Mutating a nanobody against a Nudix hydrolase

The target is a Nudix hydrolase domain-containing protein from Pseudomonadota: MTPPVQPGAILVGVGVIILRDGRVLLGERAGAHGAGTWALPGGHLEFGETVADCARREALEETGLVLHDIAPAPYASDVFADAGQHYVTLFVTAQATGTPAVLEPAKCLGWTWCRWSDLPGPLFAPLQSLHASGFVPAGTA

The starting nanobody is: QVQLQESGGGLVQPGGSLRLSCAASGSVSSILRMGWYRQPPGKQREWVATILKNGAAAYADSVKGRFAISRDNAKNTVYLQMNDLKPEDTAVYYCNAKLEIGRSWGQGTQVTVSS

Modelled complex:
């Protein structure tokens, strides 16, 4: 007798495409979840936050960057069947002031400005999904 | 083992100003960053502002340009200067400190904006 499989919760994240001089900011992930992949700054959407507020908070907290000119980008939906997780990731583009710093070193090894047409690999799955969809941030073509 | 104590709340007319303070004590060296959240009546707690040790800050859109967060590192205290207050700013304001694991929260201070 096999117990019924319960679906995992659907999680909502925000990914922040920070643009400078035609490049986007990526970091190599550390720790258990997605270690060794390249991802945008971001995190979970908290109850009551707008997407833009989440982007501002996560970018400041992880990189020290202060965002402006935040605009929506497409979303991605990623099912991680092995982990029983489903993430919907809401992306935004933004400009920023300041110099990126590694403020959460247990989670990130460093920040790098990358060309969208030549991203490092492997990408964290939500970013891979966005990139593979054909999306190109404005000003990076 | 970080304790946070807010102060400075009160009743103010629309267009007025208040300055909130949050003093941290205990294991203050474990604090990575500090900020403010608020809980409007009948609503969930929402983010207001965050400040890093180097003074860099970010704000929710609803308060940007009207509120200013600042920090006195020698006193382990953060401040929230609230200007041009509106009725929708009415809330209990909570100080928050992000630790390596988890967060520490203050008890909250009531801000009421009413004519």
């Amino acid at each position: 007798m096999t117990p019924p499989v319960q679906p995992g919760a659907i999680l909502v994240g925000v990914g922040v495409i920070i643009l400078r001089d035609g490049r986007v900011l990526l970091g190599e992930r550390a720790g258990a979840h997605g270690a060794g992949t390249w991802a945008l700054p971001g995190g979970h959407l908290e109850f009551g936050e707008t997407v833009a507020d989440c982007a501002r908070r996560e970018a400041l907290e992880e990189t020290g960057l202060v965002l402006h000119d935040i605009a929506p980008a497409p979303y991605a939906s990623d099912v991680f069947a092995d982990a029983g997780q489903h993430y919907v990731t809401l992306f935004v583009t933004a400009q920023a002031t300041g110099t990126p710093a590694v403020l959460e070193p247990a989670k990130c090894l460093g920040w790098t400005w990358c060309r969208w047409s030549d991203l490092p690999g492997p990408l964290f799955a939500p970013l891979q999904s966005l990139h593979a969809s054909g999306f190109v941030p404005a000003g990076t073509a | 083992q970080v304790q946070l104590q807010e102060s400075g709340g009160g009743l103010v007319q629309p267009g007025g100003s208040l300055r909130l303070s949050c003093a941290a004590s205990g294991s203050v060296s474990s604090i990575l960053r500090m900020g403010w959240y608020r809980q409007p009546p009948g609503k969930q707690r929402e983010w207001v502002a965050t400040i890093l040790k180097n003074g860099a800050a970010a704000y929710a859109d609803s308060v940007k340009g009207r509120f200013a967060i600042s920090r006195d590192n020698a006193k382990n205290t953060v401040y929230l200067q609230m200007n041009d207050l509106k009725p929708e700013d009415t809330a209990v304001y909570y100080c928050n400190a992000k630790l390596e694991i988890g967060r520490s929260w203050g008890q909250g201070t009531q801000v009421t904006v009413s004519s």

The target site combines a helical face (Asp53, Arg56, Arg57, Leu60, Glu61) with nearby loops, including Leu103 to Lys107. Initially, binder Trp47, Thr50, Leu52 and Ala58 lie against that face, while binder Arg33 forms salt bridges with target Glu61 and Glu104.

All structures and binding effects here are computed, not measured. Numbering is sequential along each chain. Every mutation is made in the binder's parent sequence, meaning the best design so far.

Would Ser30 to Thr make predicted binding worse or better?

Result: Better, and the mutation is kept. Neither side chain at this CDR1 position touches the target consistently, so contacts do not explain the gain.

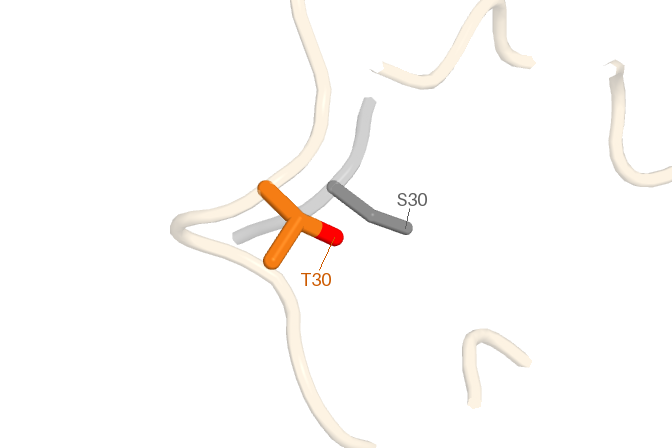
Ser30 to Thr, old side chain gray and new orange; target residues, blue in close-ups, are too distant to appear. Only one of the repeated predictions is pictured each time, with dashes for its possible hydrogen bonds; the text counts only contacts that most of the models share.

What happens to predicted affinity with Leu52 to Phe?

Result: It falls sharply, and the parent sequence stands. Leu52 in CDR2 nestles against target Leu60, Gly64 and Leu103, whereas the mutant cannot be placed reliably. The larger, rigid ring may not fit this space.

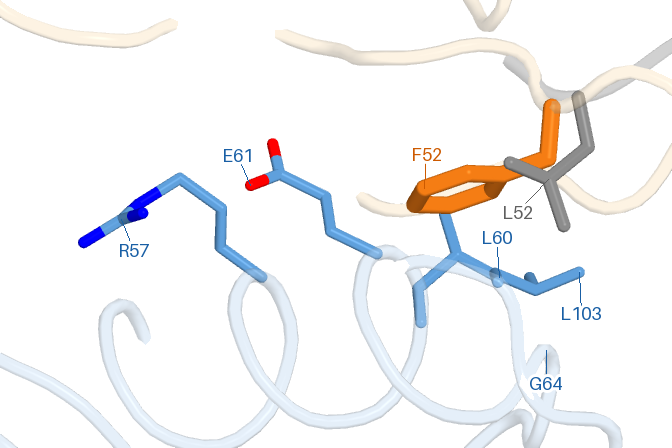
Leu52 to Phe, overlaid on the parent's pose, near target Leu60, Gly64 and Leu103.

Does Arg33 to His damage modelled binding?

Result: It doesn't; binding improves, and His33 is carried forward. This CDR1 residue gives up both salt bridges, but still rests against target Glu61 and now hydrogen-bonds to Glu104. Binder Thr50 gains contact with target Glu61, while binder Arg103 comes near the similarly charged target Arg57. A compact ring may suit this spot better than a long, charged chain.

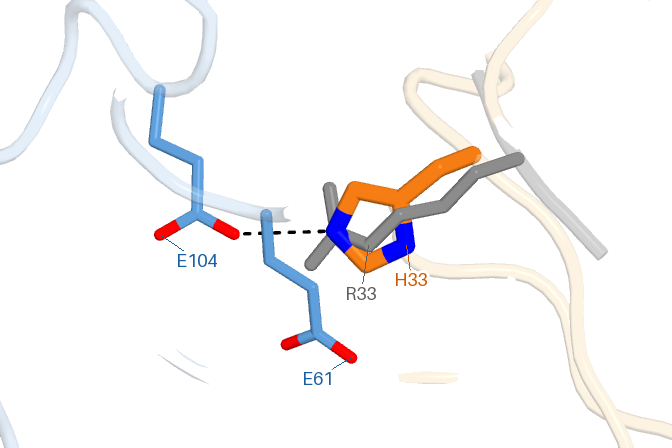
Arg33 to His, with target Glu61 and Glu104.

Would Lys98 to Arg be expected to weaken or strengthen binding?

Result: Neither, so the parent sequence stays. Lys98 in CDR3 only grazes target Glu104, while arginine forms a salt bridge with it. Exposed charge pairs often gain little, because both partners must shed water.

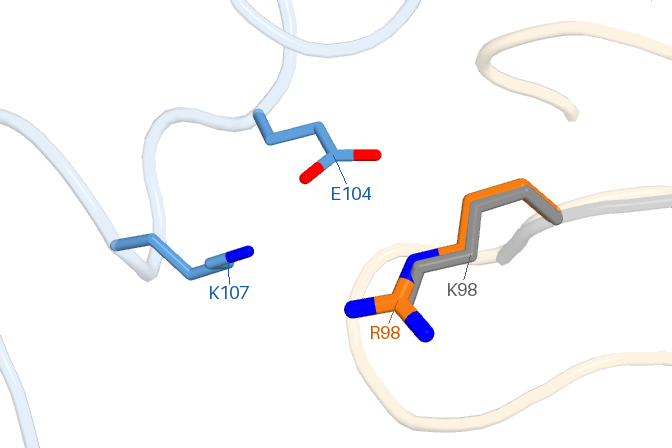
Lys98 to Arg, with target Glu104 and Lys107.

How does computed affinity respond to Thr50 to Val with Ala56 to Tyr?

Result: It drops steeply, and both are discarded. In the parent's CDR2, Thr50 touches target Leu60 and hydrogen-bonds to Glu61, while Ala56 brushes target Leu60 and Val66. The mutant has no dependable binding position. Losing the threonine hydroxyl, adding a bulky tyrosine, or both could be responsible.

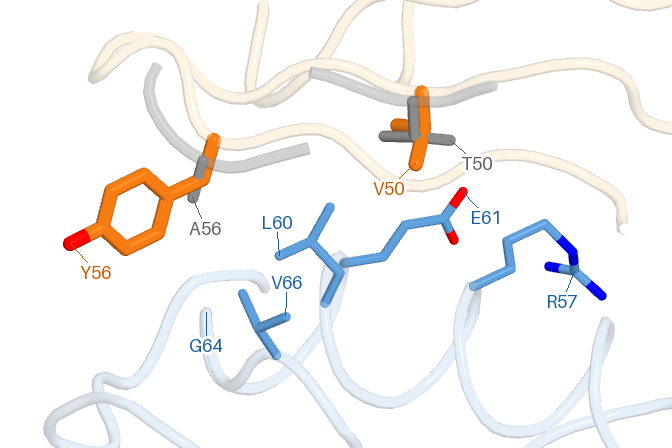
Thr50 to Val and Ala56 to Tyr, with target Leu60, Glu61 and Val66.

Does Thr50 to Asp with Ala57 to Ile harm predicted binding?

Result: It does, severely, and neither is kept. No convincing complex emerges. Aspartate would put a negative charge beside target Glu61, threonine's hydrogen-bond partner. Isoleucine adds bulk where Ala57 skims target Leu60 and Val66, so either mutation could be at fault.

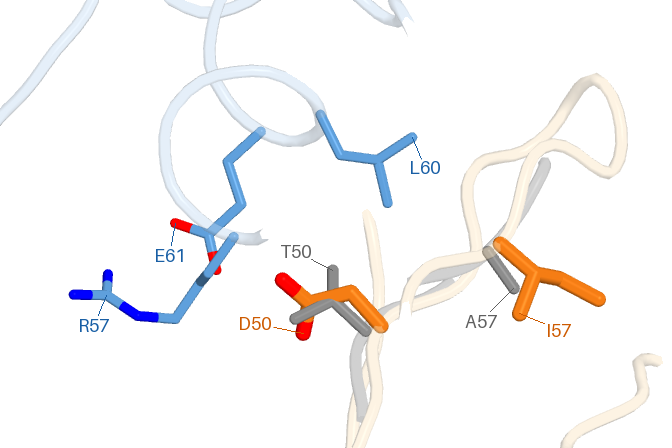
Thr50 to Asp and Ala57 to Ile, with target Arg57, Leu60 and Glu61.

Would Val28 to Thr make modelled binding worse or better?

Result: Neither, and Val28 stays. The swap adds a hydroxyl to a similarly shaped CDR1 side chain, with no lasting target contact before or after.

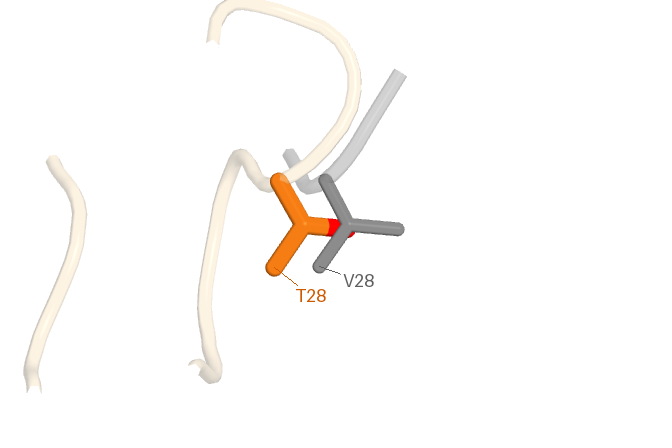
Val28 to Thr, with no target residue close enough to draw.

What happens to predicted affinity with Ala56 to Val and Lys98 to Arg?

Result: It rises, and this mutant becomes the parent sequence. Val56 keeps alanine's light contact with target Leu60 and Val66 and also reaches Gly64. Arg98 turns a glancing contact with target Glu104 into packing and a salt bridge, although it approaches the target's positive Lys107. Since Arg98 alone makes little difference, valine probably contributes, independently or in combination.

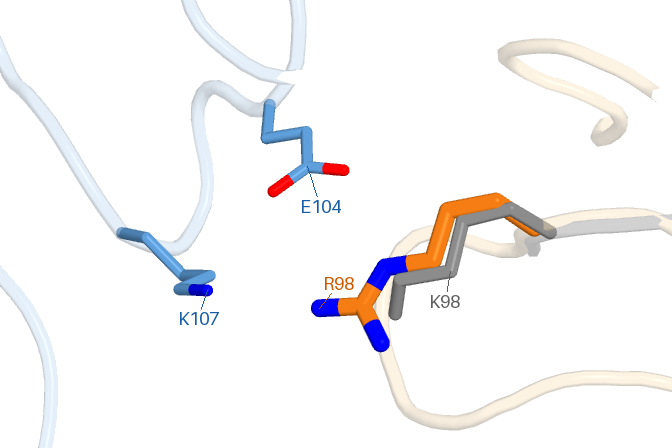
Lys98 to Arg, with target Glu104 and Lys107.

Does His33 to Phe with Glu100 to Leu damage computed binding?

Result: It doesn't; binding improves, and both are kept. Phe33 loses histidine's hydrogen bond but lies against both target Glu61 and Glu104. In CDR3, Glu100 hardly reaches target Ala106, whereas Leu100 settles against Pro105. Binder Leu32 and Arg98 stop packing against target Glu104. The new nonpolar contacts seem to outweigh these losses, though neither mutation can be credited separately.

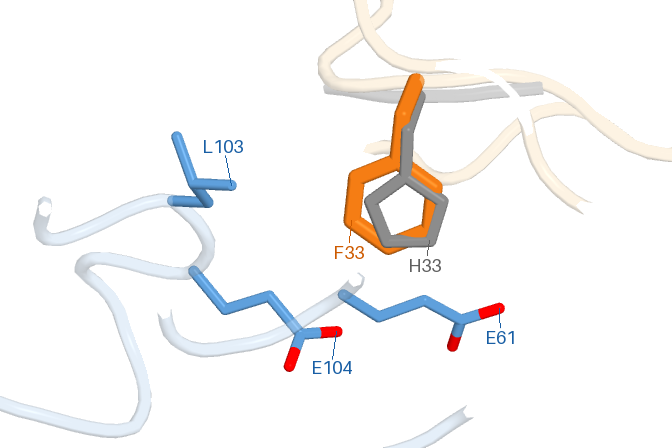
His33 to Phe, with target Glu61, Leu103 and Glu104.

Would Phe33 to Gln with Ala58 to Leu make predicted binding worse or better?

Result: Far worse, so the parent sequence stands. The mutant's placement is uncertain. Glutamine removes the ring covering target Glu61 and Glu104, and leucine may crowd target Leu60, which the small Ala58 already touches.

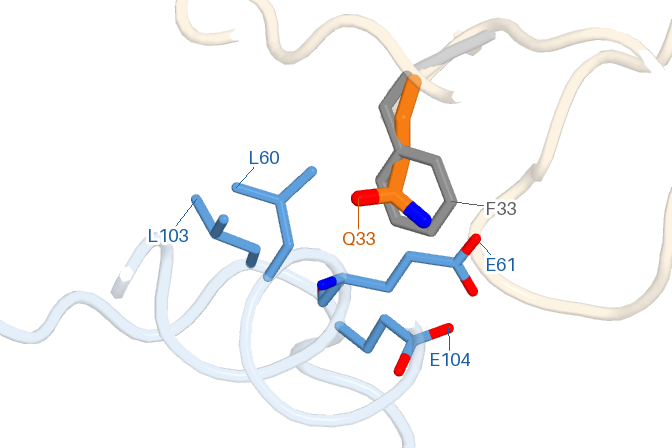
Phe33 to Gln, overlaid on the parent's pose, near target Leu60, Glu61 and Glu104.

How does modelled affinity respond to Leu32 to Asn with Tyr59 to Trp?

Result: It falls, and both are dropped. Leu32 lightly touches target Leu103, Glu104 and Pro105, while Asn32 hydrogen-bonds to the Leu103 backbone. Trp59, like tyrosine, only skims target Asp53 and Arg56. Binder Tyr37 also gains a hydrogen bond to target Glu46, so the contacts offer no clear reason for the decline.

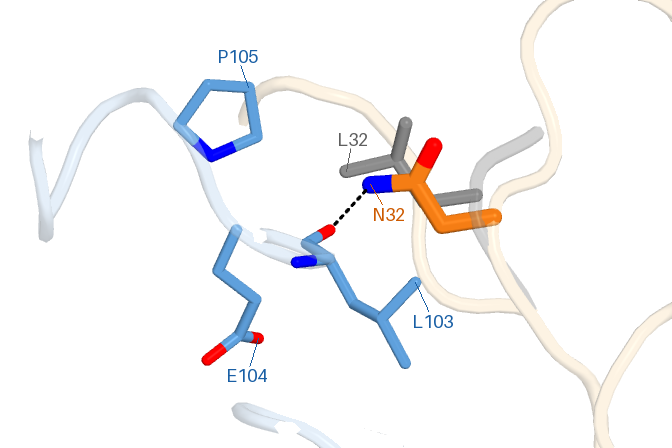
Leu32 to Asn, with target Leu103, Glu104 and Pro105.

Does Phe33 to Lys with Ile101 to Leu hurt predicted binding?

Result: It does, badly, and neither is retained. Lysine might seem a natural partner for target Glu61 and Glu104, yet no reliable complex appears. Ile101 has only marginal contact with target Ala106, making the lost ring a plausible but unproven cause.

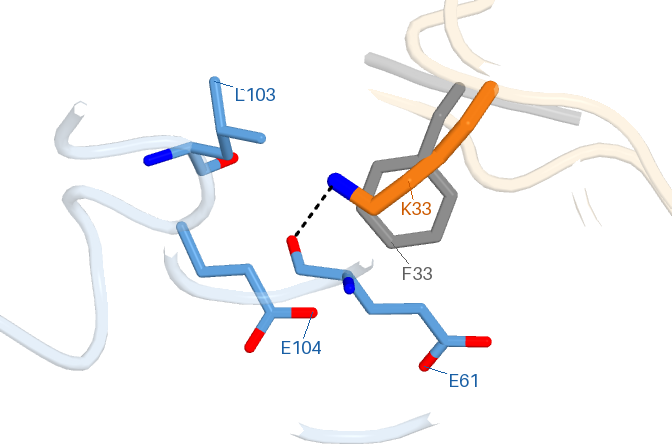
Phe33 to Lys, with target Glu61, Leu103 and Glu104.

Would Val56 to Ser with Leu100 to Glu make computed binding worse or better?

Result: Worse, leaving the parent sequence unchanged. Ser56 still brushes target Leu60 and Val66 but loses Gly64. Glu100 gives up leucine's contact with target Pro105 and finds no steady replacement. Both changes remove nonpolar surface, which may explain the loss.

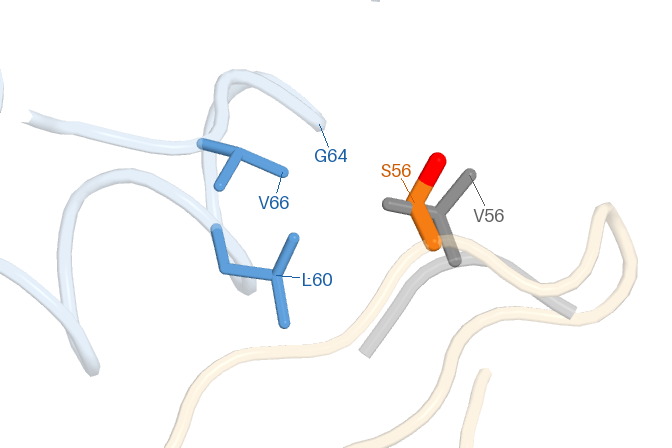
Val56 to Ser, with target Leu60, Gly64 and Val66.

What happens to predicted affinity with Arg103 to Ser?

Result: It falls, so Arg103 stays. This CDR3 arginine forms a salt bridge with target Glu61, while serine makes no stable contact. That attraction apparently outweighs any repulsion from nearby target Arg57.

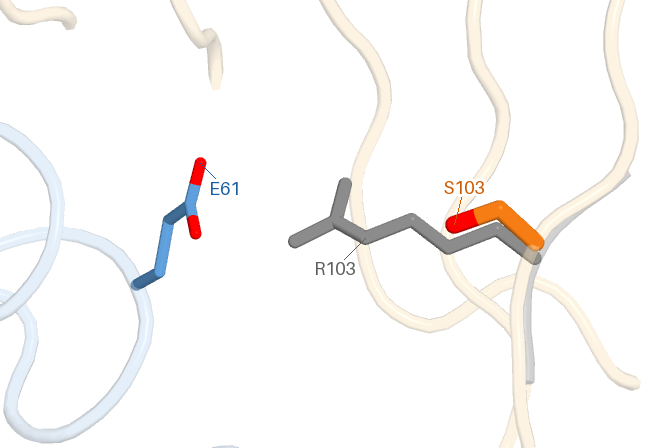
Arg103 to Ser, with target Glu61.

Does Leu52 to Ile damage modelled binding?

Result: It doesn't; binding is about the same, and Leu52 remains. Both isomers sit against target Leu60 and Leu103. Considering the phenylalanine mutant, this position seems to tolerate different branching more readily than extra bulk.

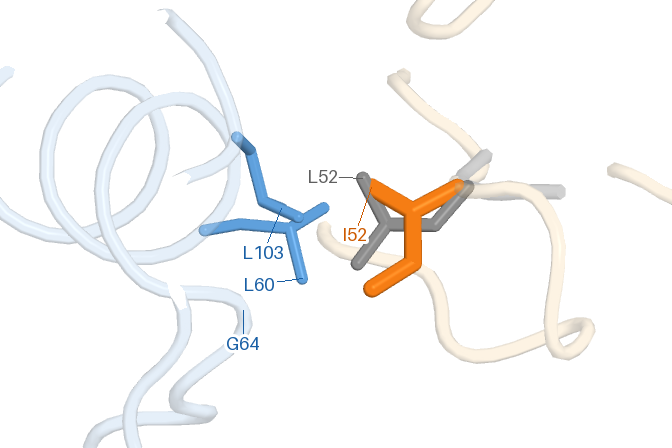
Leu52 to Ile, with target Leu60, Gly64 and Leu103.

Would Leu100 to Glu with Arg103 to Glu make predicted binding worse or better?

Result: Far worse, and both are rejected. The mutant cannot be positioned with confidence. It removes the leucine touching target Pro105 and reverses the charge paired with target Glu61, probably turning attraction into repulsion.

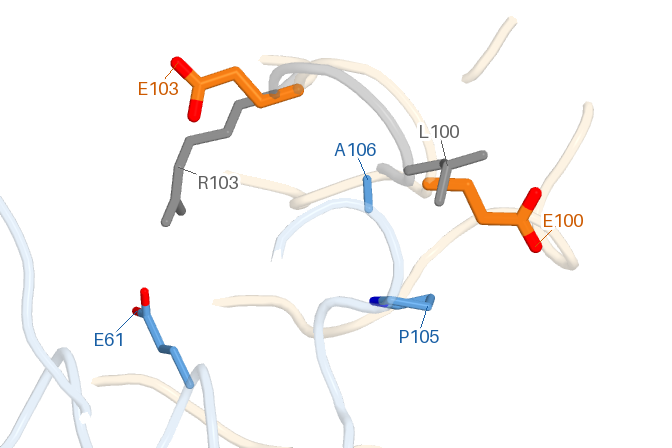
Leu100 to Glu and Arg103 to Glu, overlaid on the parent's pose, near target Glu61, Pro105 and Ala106.

How does computed affinity respond to Leu32 to Tyr with Arg98 to Glu?

Result: It falls sharply, and the parent sequence stands. No trustworthy binding position emerges. Glutamate would face target Glu104, arginine's salt-bridge partner, with a like charge. Tyrosine may also crowd the target loop that Leu32 grazes.

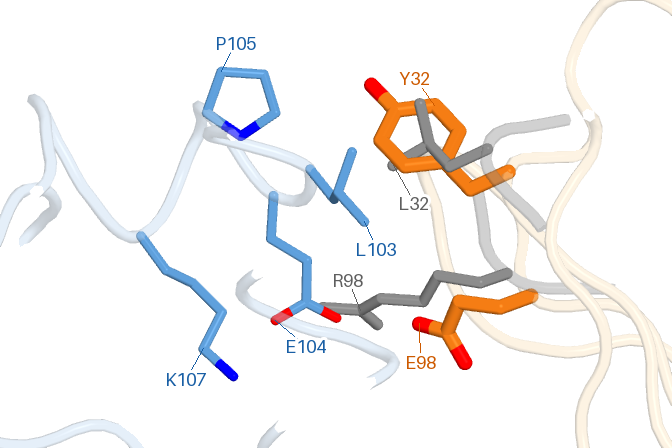
Leu32 to Tyr and Arg98 to Glu, with target Leu103, Glu104, Pro105 and Lys107.

The best design overall carries Ser30 to Thr, Arg33 to Phe, Ala56 to Val, Lys98 to Arg and Glu100 to Leu. Its interface is confidently modelled, and it is predicted to bind far better than the starting nanobody.

Its sequence is: QVQLQESGGGLVQPGGSLRLSCAASGSVSTILFMGWYRQPPGKQREWVATILKNGVAAYADSVKGRFAISRDNAKNTVYLQMNDLKPEDTAVYYCNARLLIGRSWGQGTQVTVSS

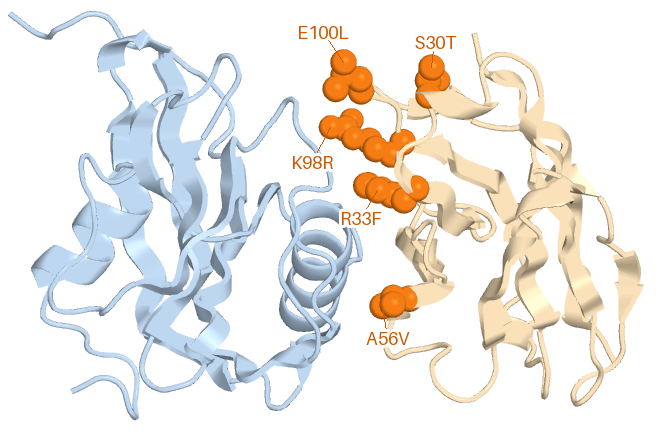
The final complex, target pale blue and binder pale orange, with side chains that differ from the start as orange spheres.

The predictions favor a binder that covers target Leu60 with modest side chains: leucine or isoleucine at 52, Ala58, and Thr50, which also hydrogen-bonds to target Glu61. They favor a ring at binder position 33 against target Glu61 and Glu104, and binder Arg103 paired with Glu61. Paired mutations support Val56, Leu100 against target Pro105, and Arg98 beside target Glu104, while Thr30 helps for no evident reason. Framework contacts, untested here, complete the interface: binder Gln44 with target Phe47, binder Trp47 with target Asp53 and Arg57, and binder Asp61 with target Arg56.

In the binder, the predictions disfavor phenylalanine at 52 and losing Arg103. With less certainty, because the mutations come in pairs, they also disfavor acidic residues at 50, 98, 100 or 103, flexible polar chains at 33, and large side chains at 56 to 58.